# Editing a minibinder against a RidA family protein

An arginine stands out from a helix at this site on the target, a RidA family protein from Alphaproteobacteria, with a tryptophan farther along the same helix. The binder was a 63-residue miniprotein. All structures and outcomes here were computed from modelled complexes, not measured.

Target sequence: MLRRFNPDGVAPPLSNYSHAVVVPGGMKQLHVSGQIGIMPDGTIPEDVGEQARWCFANVLAILRAEGMAADNLVSLTTYVVGEDNLAAVRQARQQALGEAAPASTLVFVTALATPVLKVEVQAVAASVV

Starting binder: MIEIEKKDNHTTIIIKDDDLIITIDILQYLDSPDYTKYDITIYIKIDGKYLPPLFANLKVKKN

A model of the two together, with the target as the first chain:
């Protein structure tokens, strides 16, 4: 079972994430390639909030293929283009993940693989076998 | 038309009515002896166009 913790000597997280997640030996690990805001038909919406929702939906769909849920998330790395998009991306994360609190990094980058892409989410998950 | 596929703890429901397609992915799992969790993602397609996905995360106390 994953163990999430925030040690007393570190200031509490500023949002819904954990400072660390311990993955015990013997767990099945799923490494999720960075997900972009692409719809099942291959189109990418221009709206960044919609891209973010598709990013997280795509992560969750990949987890479901291995019988995993949001609570199985170990870590997330979120790449965002444009500082003005922070709130929309955080809202999409909150809606998708609920109370799940993986170890998390969000950074702003100059660009993603193509100019239309504004959000990308890389994830690691783990479950008992 | 309604199609339901279940595999282990994952249920997919597909509802098709003319130009409307709704897909509901439900993942059920135990959070603890006291709680069951449901992670739900809803995909809606109208006239060939996807709407942004919807999410629900439910925590239901077991009796």
């Amino acid at each position: 079972m994953l163990r999430r913790f925030n040690p007393d000597g570190v200031a509490p997280p500023l949002s819904n994430y954990s400072h660390a997640v311990v993955v015990p030996g013997g767990m099945k690990q799923l490494h999720v390639s960075g997900q972009i805001g692409i719809m099942p038909d291959g189109t990418i919406p221009e709206d960044v909030g919609e891209q973010a929702r598709w990013c997280f939906a795509n992560v969750l769909a990949i987890l479901r293929a291995e019988g995993m849920a949001a609570d199985n998330l170990v870590s997330l790395t979120t790449y965002v283009v444009g500082e003005d998009n922070l709130a929309a991306v955080r809202q999409a994360r909150q809606q998708a993940l609920g109370e799940a609190a993986p170890a998390s990094t969000l950074v702003f980058v100059t660009a993603l693989a193509t100019p239309v892409l504004k959000v990308e989410v890389q994830a690691v998950a783990a479950s008992v076998v | 038309m309604i199609e339901i596929e279940k595999k282990d703890n994952h249920t997919t429901i597909i509802i098709k009515d003319d130009d409307l397609i709704i897909t509901i992915d439900i993942l059920q799992y135990l959070d603890s002896p006291d709680y069951t969790k449901y992670d739900i993602t809803i995909y809606i397609k109208i006239d060939g166009k996807y709407l942004p996905p919807l999410f629900a995360n439910l925590k239901v106390k077991k009796n």

The binder's Asp25, Thr41 and Tyr43 made polar contacts with that arginine, Arg64, while a binder loop lay over the tryptophan, Trp54. Each trial edited the working design, the best so far, and was compared with it. Headings name binder residues.

## Trial 1: Asp39 to Glu

Asp39 to Glu appeared beneficial to predicted binding. On the binder's fourth strand, both acids hydrogen-bonded to the backbone of target Ala70, but glutamate also packed against target Ala69. Its extra methylene probably suited that reach, although binder Leu27 lost contact with target Met68. Glu39 was carried forward.

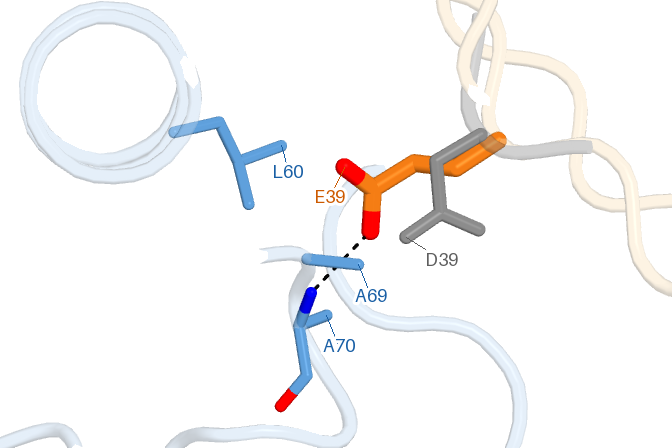
Asp39 to Glu beside target Leu60, Ala69 and Ala70, with the old side chain gray, the new one orange and the target blue. Each close-up shows one of several predicted models, with close polar atoms joined by dashes; the discussion ignores those that don't recur across predictions.

## Trial 2: Glu39 to Ala, Tyr43 to Gln

This variant was predicted to be a far weaker binder, with no reliable placement on the target. Alanine could not supply Glu39's hydrogen bond, and glutamine lacked the ring with which Tyr43, on the same strand, had packed against target Trp54 while bonding to Arg64. Either loss could have been responsible.

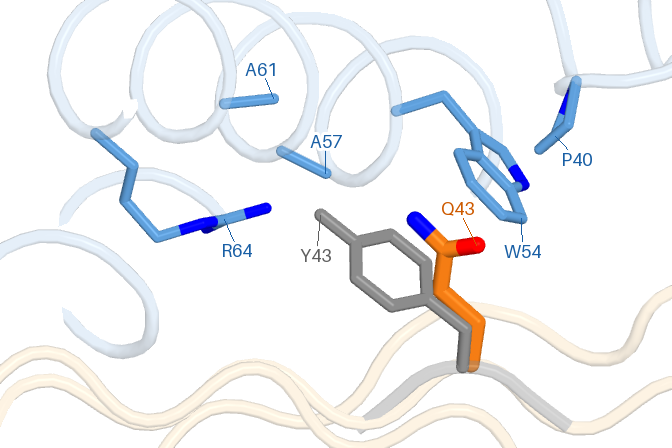
Tyr43 to Gln near target Trp54 and Arg64.

## Trial 3: Asn9 to Lys

In the modelled complex, the Lys9 variant bound about as favorably as the working design. Neither side chain at this loop position made lasting contact with the target, so the added charge apparently found no partner. Asn9 stayed.

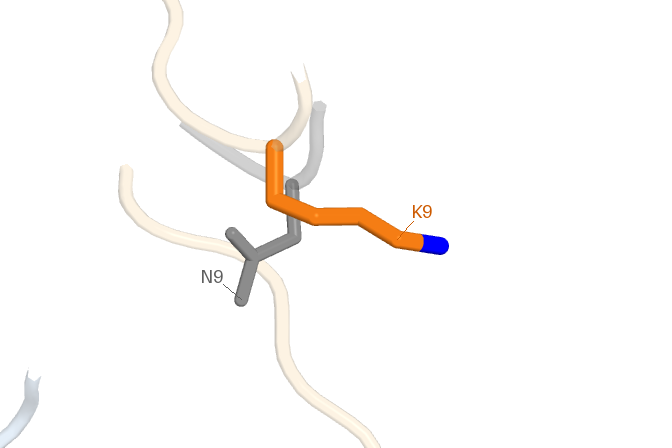
Asn9 to Lys, with no target residue near enough to draw.

## Trial 4: Asp25 to Ala, Tyr29 to Met, Pro52 to Glu

With these edits, computed binding dropped. On the binder's third strand, Ala25 gave up the salt bridge to target Arg64, and Met29 lost the contact with target Asp71. In the loop, Glu52 paired with target Arg53 but sat near the like-charged Glu50. Binder Lys59 also gained a salt bridge to target Glu99, yet the new pairs apparently could not cover the costs.

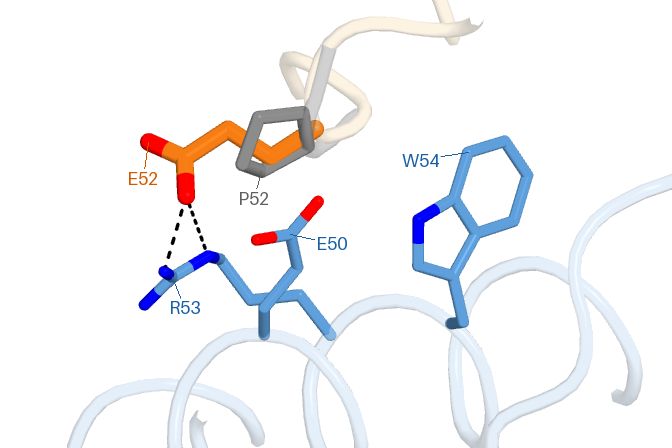
Pro52 to Glu among target Glu50, Arg53 and Trp54.

## Trial 5: Lys37 to His, Gly48 to Lys, Asn57 to His

Predicted binding deteriorated sharply, leaving no dependable pose. Binder Lys37 had formed a salt bridge with target Asp71, which a mostly neutral histidine would struggle to replace. On the fifth strand, Asn57 had bonded to the backbone of target Gln95 and Ala96. Gly48 had only grazed the target, though it may have helped its loop turn. No single cause was isolated.

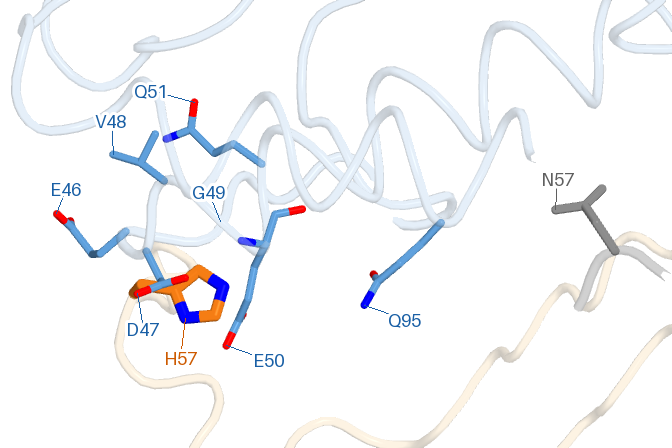
Asn57 to His, overlaid on the earlier pose, near target Glu50, Gln51 and Gln95.

## Trial 6: Phe55 to Trp

With Phe55 to Trp, modelled binding weakened greatly, and the binder could not be placed with confidence. From the fifth strand, phenylalanine had nestled among target Arg53, Ala57, Leu60, Gln95 and Ala96. The larger indole was probably too bulky for this hollow between helices.

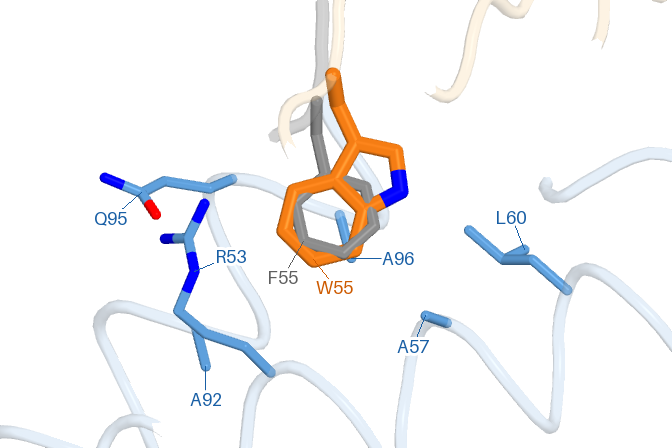
Phe55 to Trp near target Ala57, Leu60, Gln95 and Ala96.

## Trial 7: Asn9 to Lys, His10 to Val, Tyr29 to Ala

These edits appeared to help predicted binding. Val10, on the second strand, only brushed target Arg64, where histidine had packed. Ala29 gave up tyrosine's hydrogen bond to target Asp71, and Lys9 just reached target Gly67. Binder Asn57 lost contacts too, but binder Asp31 no longer lay close to Asp71, perhaps easing repulsion.

The contacts explained little of the gain. Lys9 alone had been neutral, which pointed toward the two smaller side chains without separating them. All three edits were kept.

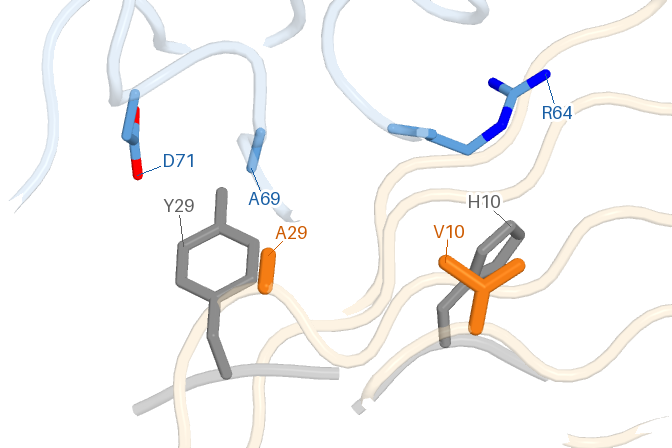
Tyr29 to Ala and His10 to Val near target Arg64, Ala69 and Asp71.

## Trial 8: Tyr50 to Trp, Pro52 to Glu, Asn57 to Trp

This variant was a weaker binder in the prediction. Trp50, in the binder's loop, still covered target Met39, Pro40 and Asp41 but lost Trp54. Glu52 again met both attraction from target Arg53 and repulsion from Glu50. Trp57 lay along target Gln95 through Gly98, trading a backbone hydrogen bond for packing. Any of these changes might have hurt.

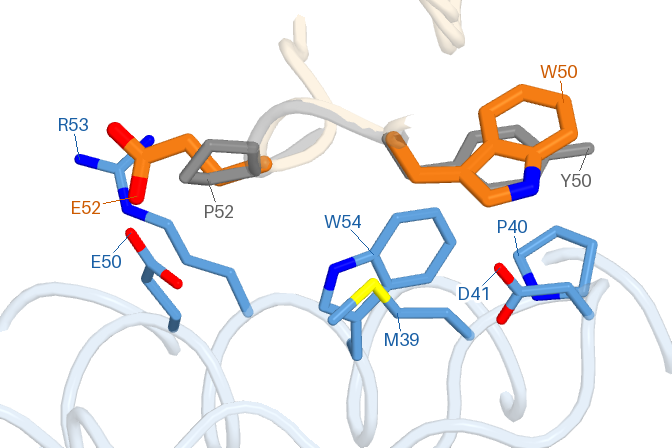
Tyr50 to Trp and Pro52 to Glu near target Pro40, Glu50, Arg53 and Trp54.

## Trial 9: Glu39 to Arg

In the modelled complex, the Arg39 variant bound far less favorably. Arginine formed a salt bridge with target Asp71 and bonded to the backbone of Leu97, but abandoned the Ala70 hydrogen bond and Ala69 packing. Binder Phe55 also lost target Arg53. An acid can accept a hydrogen bond from a backbone amide, whereas arginine's side chain donates, which may explain why the new contacts were poor substitutes.

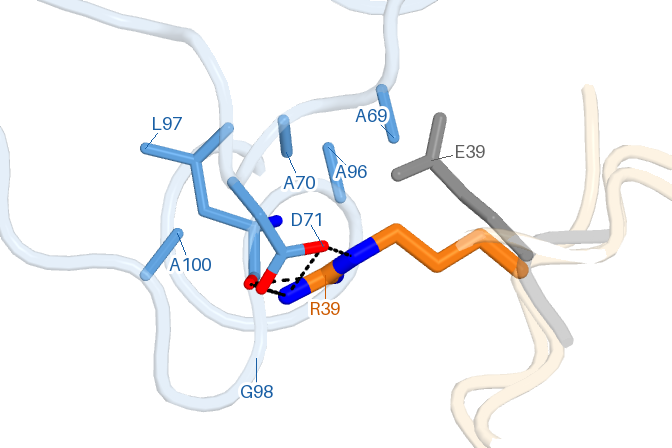
Glu39 to Arg near target Ala69, Ala70, Asp71 and Leu97.

## Trial 10: Tyr50 to Phe

With Tyr50 to Phe, computed binding held steady. Both rings packed against target Met39, Pro40, Asp41 and Trp54, suggesting that the hydroxyl added little. The working design kept tyrosine.

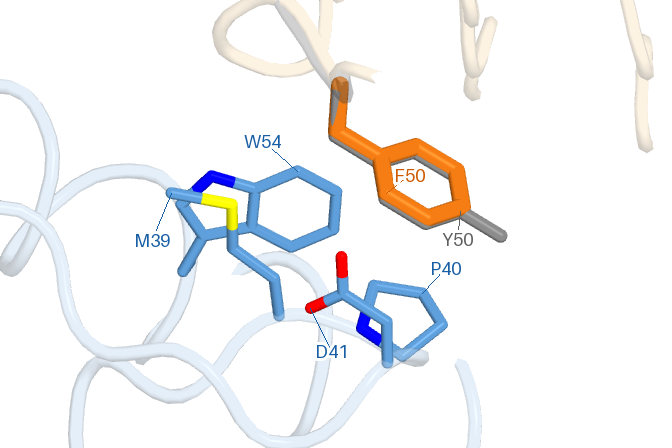
Tyr50 to Phe beside target Met39, Pro40, Asp41 and Trp54.

## Trial 11: Lys37 to Arg, Glu39 to Tyr, Lys59 to Arg

Predicted binding fell steeply despite added contacts. Binder Arg37 paired with target Asp71 and Glu99, Arg59 also reached Glu99, and Asn57 regained target Ala96 and Gly98. Binder Tyr39 packed well but hydrogen-bonded to target Asp71 instead of the Ala70 backbone. Losing that backbone bond echoed the Arg39 result, although the other edits may have contributed.

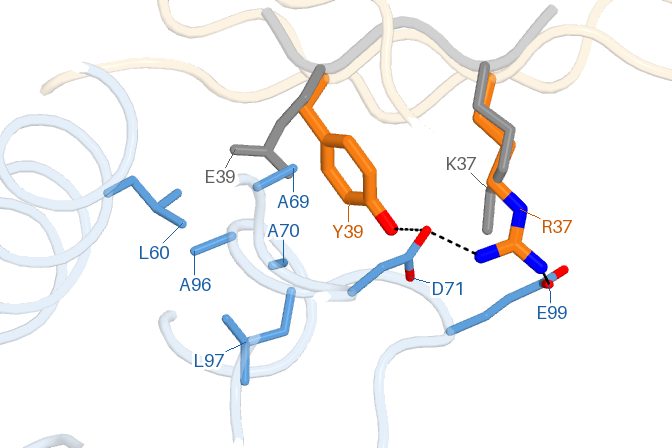
Glu39 to Tyr and Lys37 to Arg near target Ala70, Asp71 and Glu99.

## Trial 12: Thr41 to Asp, Gly48 to Tyr, Pro53 to Val

With these edits, modelled binding weakened greatly and no trustworthy pose emerged. Binder Thr41 had hydrogen-bonded to target Arg64, and binder Pro53 had packed against target Arg53, Trp54 and Ala57. Replacing both a glycine and a proline may have reshaped the loop, while the new aspartate added charge near the binder's other acids. Neither explanation was tested alone.

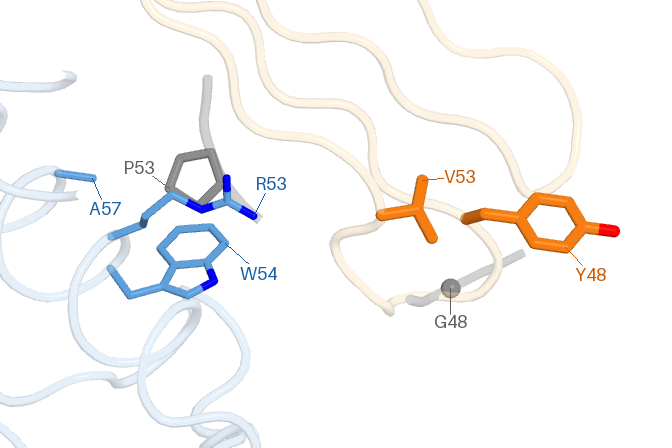
Pro53 to Val and Gly48 to Tyr, overlaid on the earlier pose, with target Arg53, Trp54 and Ala57.

## Trial 13: Tyr50 to Phe, Asn57 to Arg

This pair appeared beneficial to predicted binding. Phe50 kept tyrosine's contacts. Arg57 bonded to the backbone of target Ala96 as well as Gln95, and packed against Gly98. Elsewhere, binder Leu27 gained target Gly67, while binder Phe55 lost target Arg53.

Since Phe50 alone had been neutral, arginine was the likely source of the gain, its long hydrogen-bond donor suiting the carbonyls at a helix end. Both edits were carried forward.

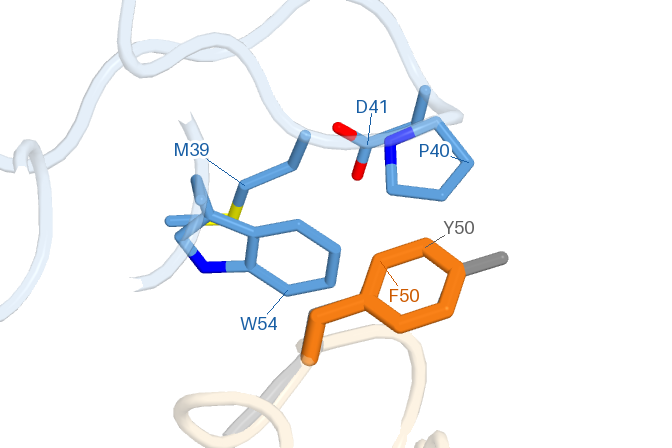
Tyr50 to Phe against target Met39, Pro40, Asp41 and Trp54.

## Trial 14: Leu27 to Met, Ala29 to Val, Phe55 to Tyr

This variant was predicted to be a much weaker binder. On the third strand, Met27 exchanged target Ala69 for Met68, while Val29 packed against Ala69. Tyr55 hydrogen-bonded to the backbone of target Ala57, where phenylalanine had simply packed. A hydroxyl may have crowded that largely nonpolar hollow, but the edits were not separated.

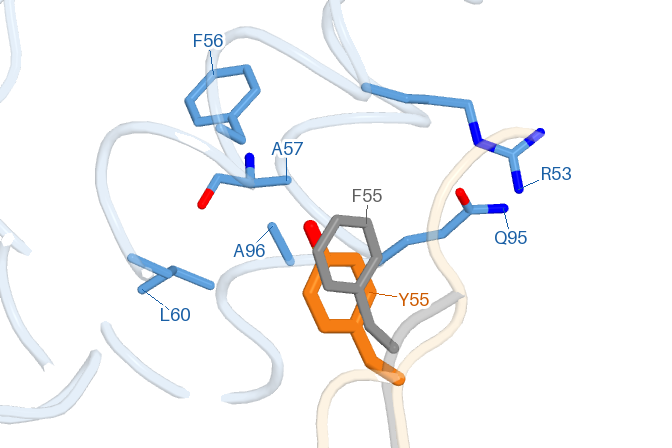
Phe55 to Tyr near target Ala57, Leu60, Gln95 and Ala96.

## Trial 15: Asp25 to Ser, Leu27 to Val, Arg57 to Asn

In the modelled complex, this variant bound less favorably. Ser25 lost the salt bridge to target Arg64, the shorter Val27 no longer reached target Gly67 or Ala69, and Asn57 lost the bond to target Ala96. Extra packing by binder Glu39 and Phe55 apparently did not offset these losses.

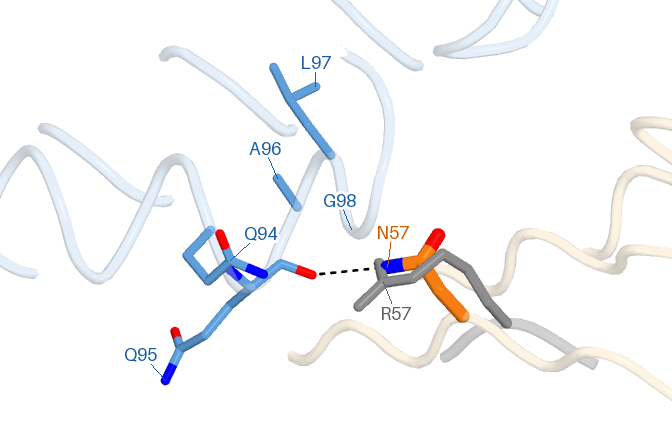
Arg57 to Asn beside target Gln95, Ala96 and Gly98.

## Trial 16: Leu27 to Met, Pro53 to Gln

With these edits, computed binding dropped sharply. Met27 added target Met68 to leucine's contacts, and Gln53 retained proline's. Binder Pro52 lost target Arg53 as Phe55 regained it, and binder Arg57 lost its bond to target Ala96. These shifts hardly explained so large a fall; both new side chains were more flexible, which may have mattered.

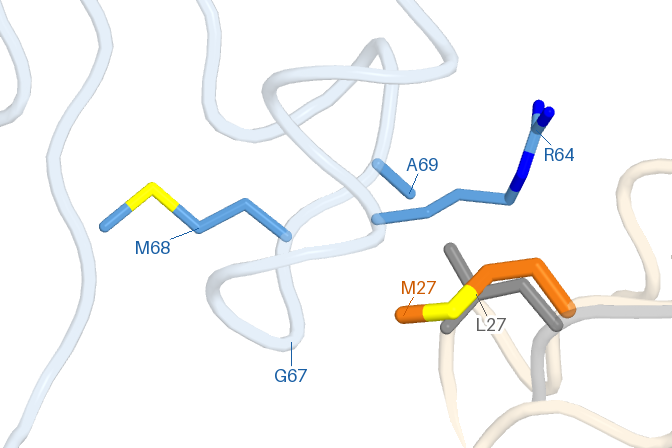
Leu27 to Met near target Arg64, Gly67, Met68 and Ala69.

## Trial 17: Leu27 to Asp, Phe50 to Leu, Phe55 to Ser

Predicted binding deteriorated severely, with no credible pose. Aspartate put a charge where leucine had packed, Leu50 removed the ring beside target Trp54, and serine was too small to fill the hollow at target Leu60. Together they probably stripped away too much nonpolar contact.

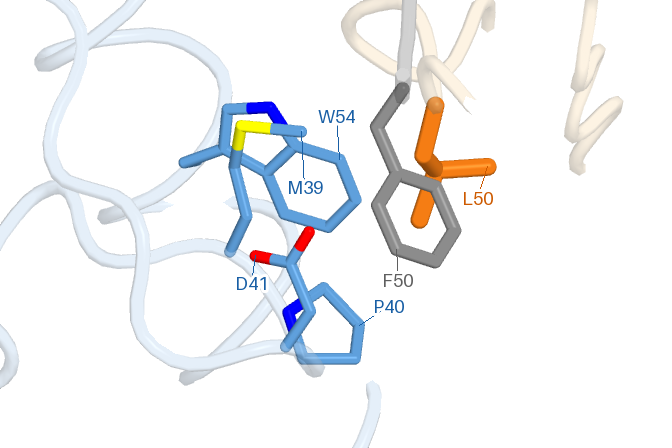
Phe50 to Leu near target Met39, Pro40, Asp41 and Trp54.

## The final design

The best design came from trial 13 and carried Lys9, Val10, Ala29, Glu39, Phe50 and Arg57. It was predicted to bind far better than the start, with a confidently modelled interface.

Final binder: MIEIEKKDKVTTIIIKDDDLIITIDILQALDSPDYTKYEITIYIKIDGKFLPPLFARLKVKKN

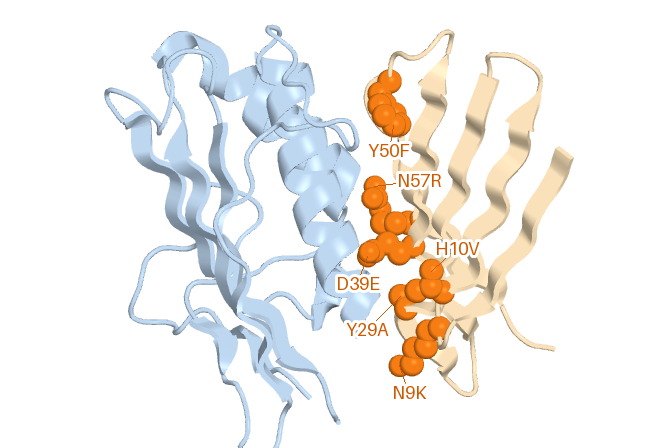
The final complex, with the target pale blue, the binder pale orange and side chains that differ from the start as orange spheres.

## What this target wants

The predictions favored glutamate at binder position 39, bonded to the backbone of target Ala70, and phenylalanine at position 55, against target Leu60. Single edits supported both. Binder position 50 accepted phenylalanine or tyrosine beside target Trp54, and position 57 appeared to prefer arginine against the backbone of target Gln95 and Ala96.

With evidence only from combined edits, the predictions also favored keeping the binder's Asp25, Leu27, Thr41 and Tyr43 around target Arg64, its loop residues Gly48, Pro52 and Pro53, and small side chains at positions 10 and 29.

They argued against enlarging binder Phe55, placing an acid near target Glu50, and giving up the Ala70 backbone bond to pursue target Asp71 or Glu99. Added salt bridges did not rescue the variants that lost that bond.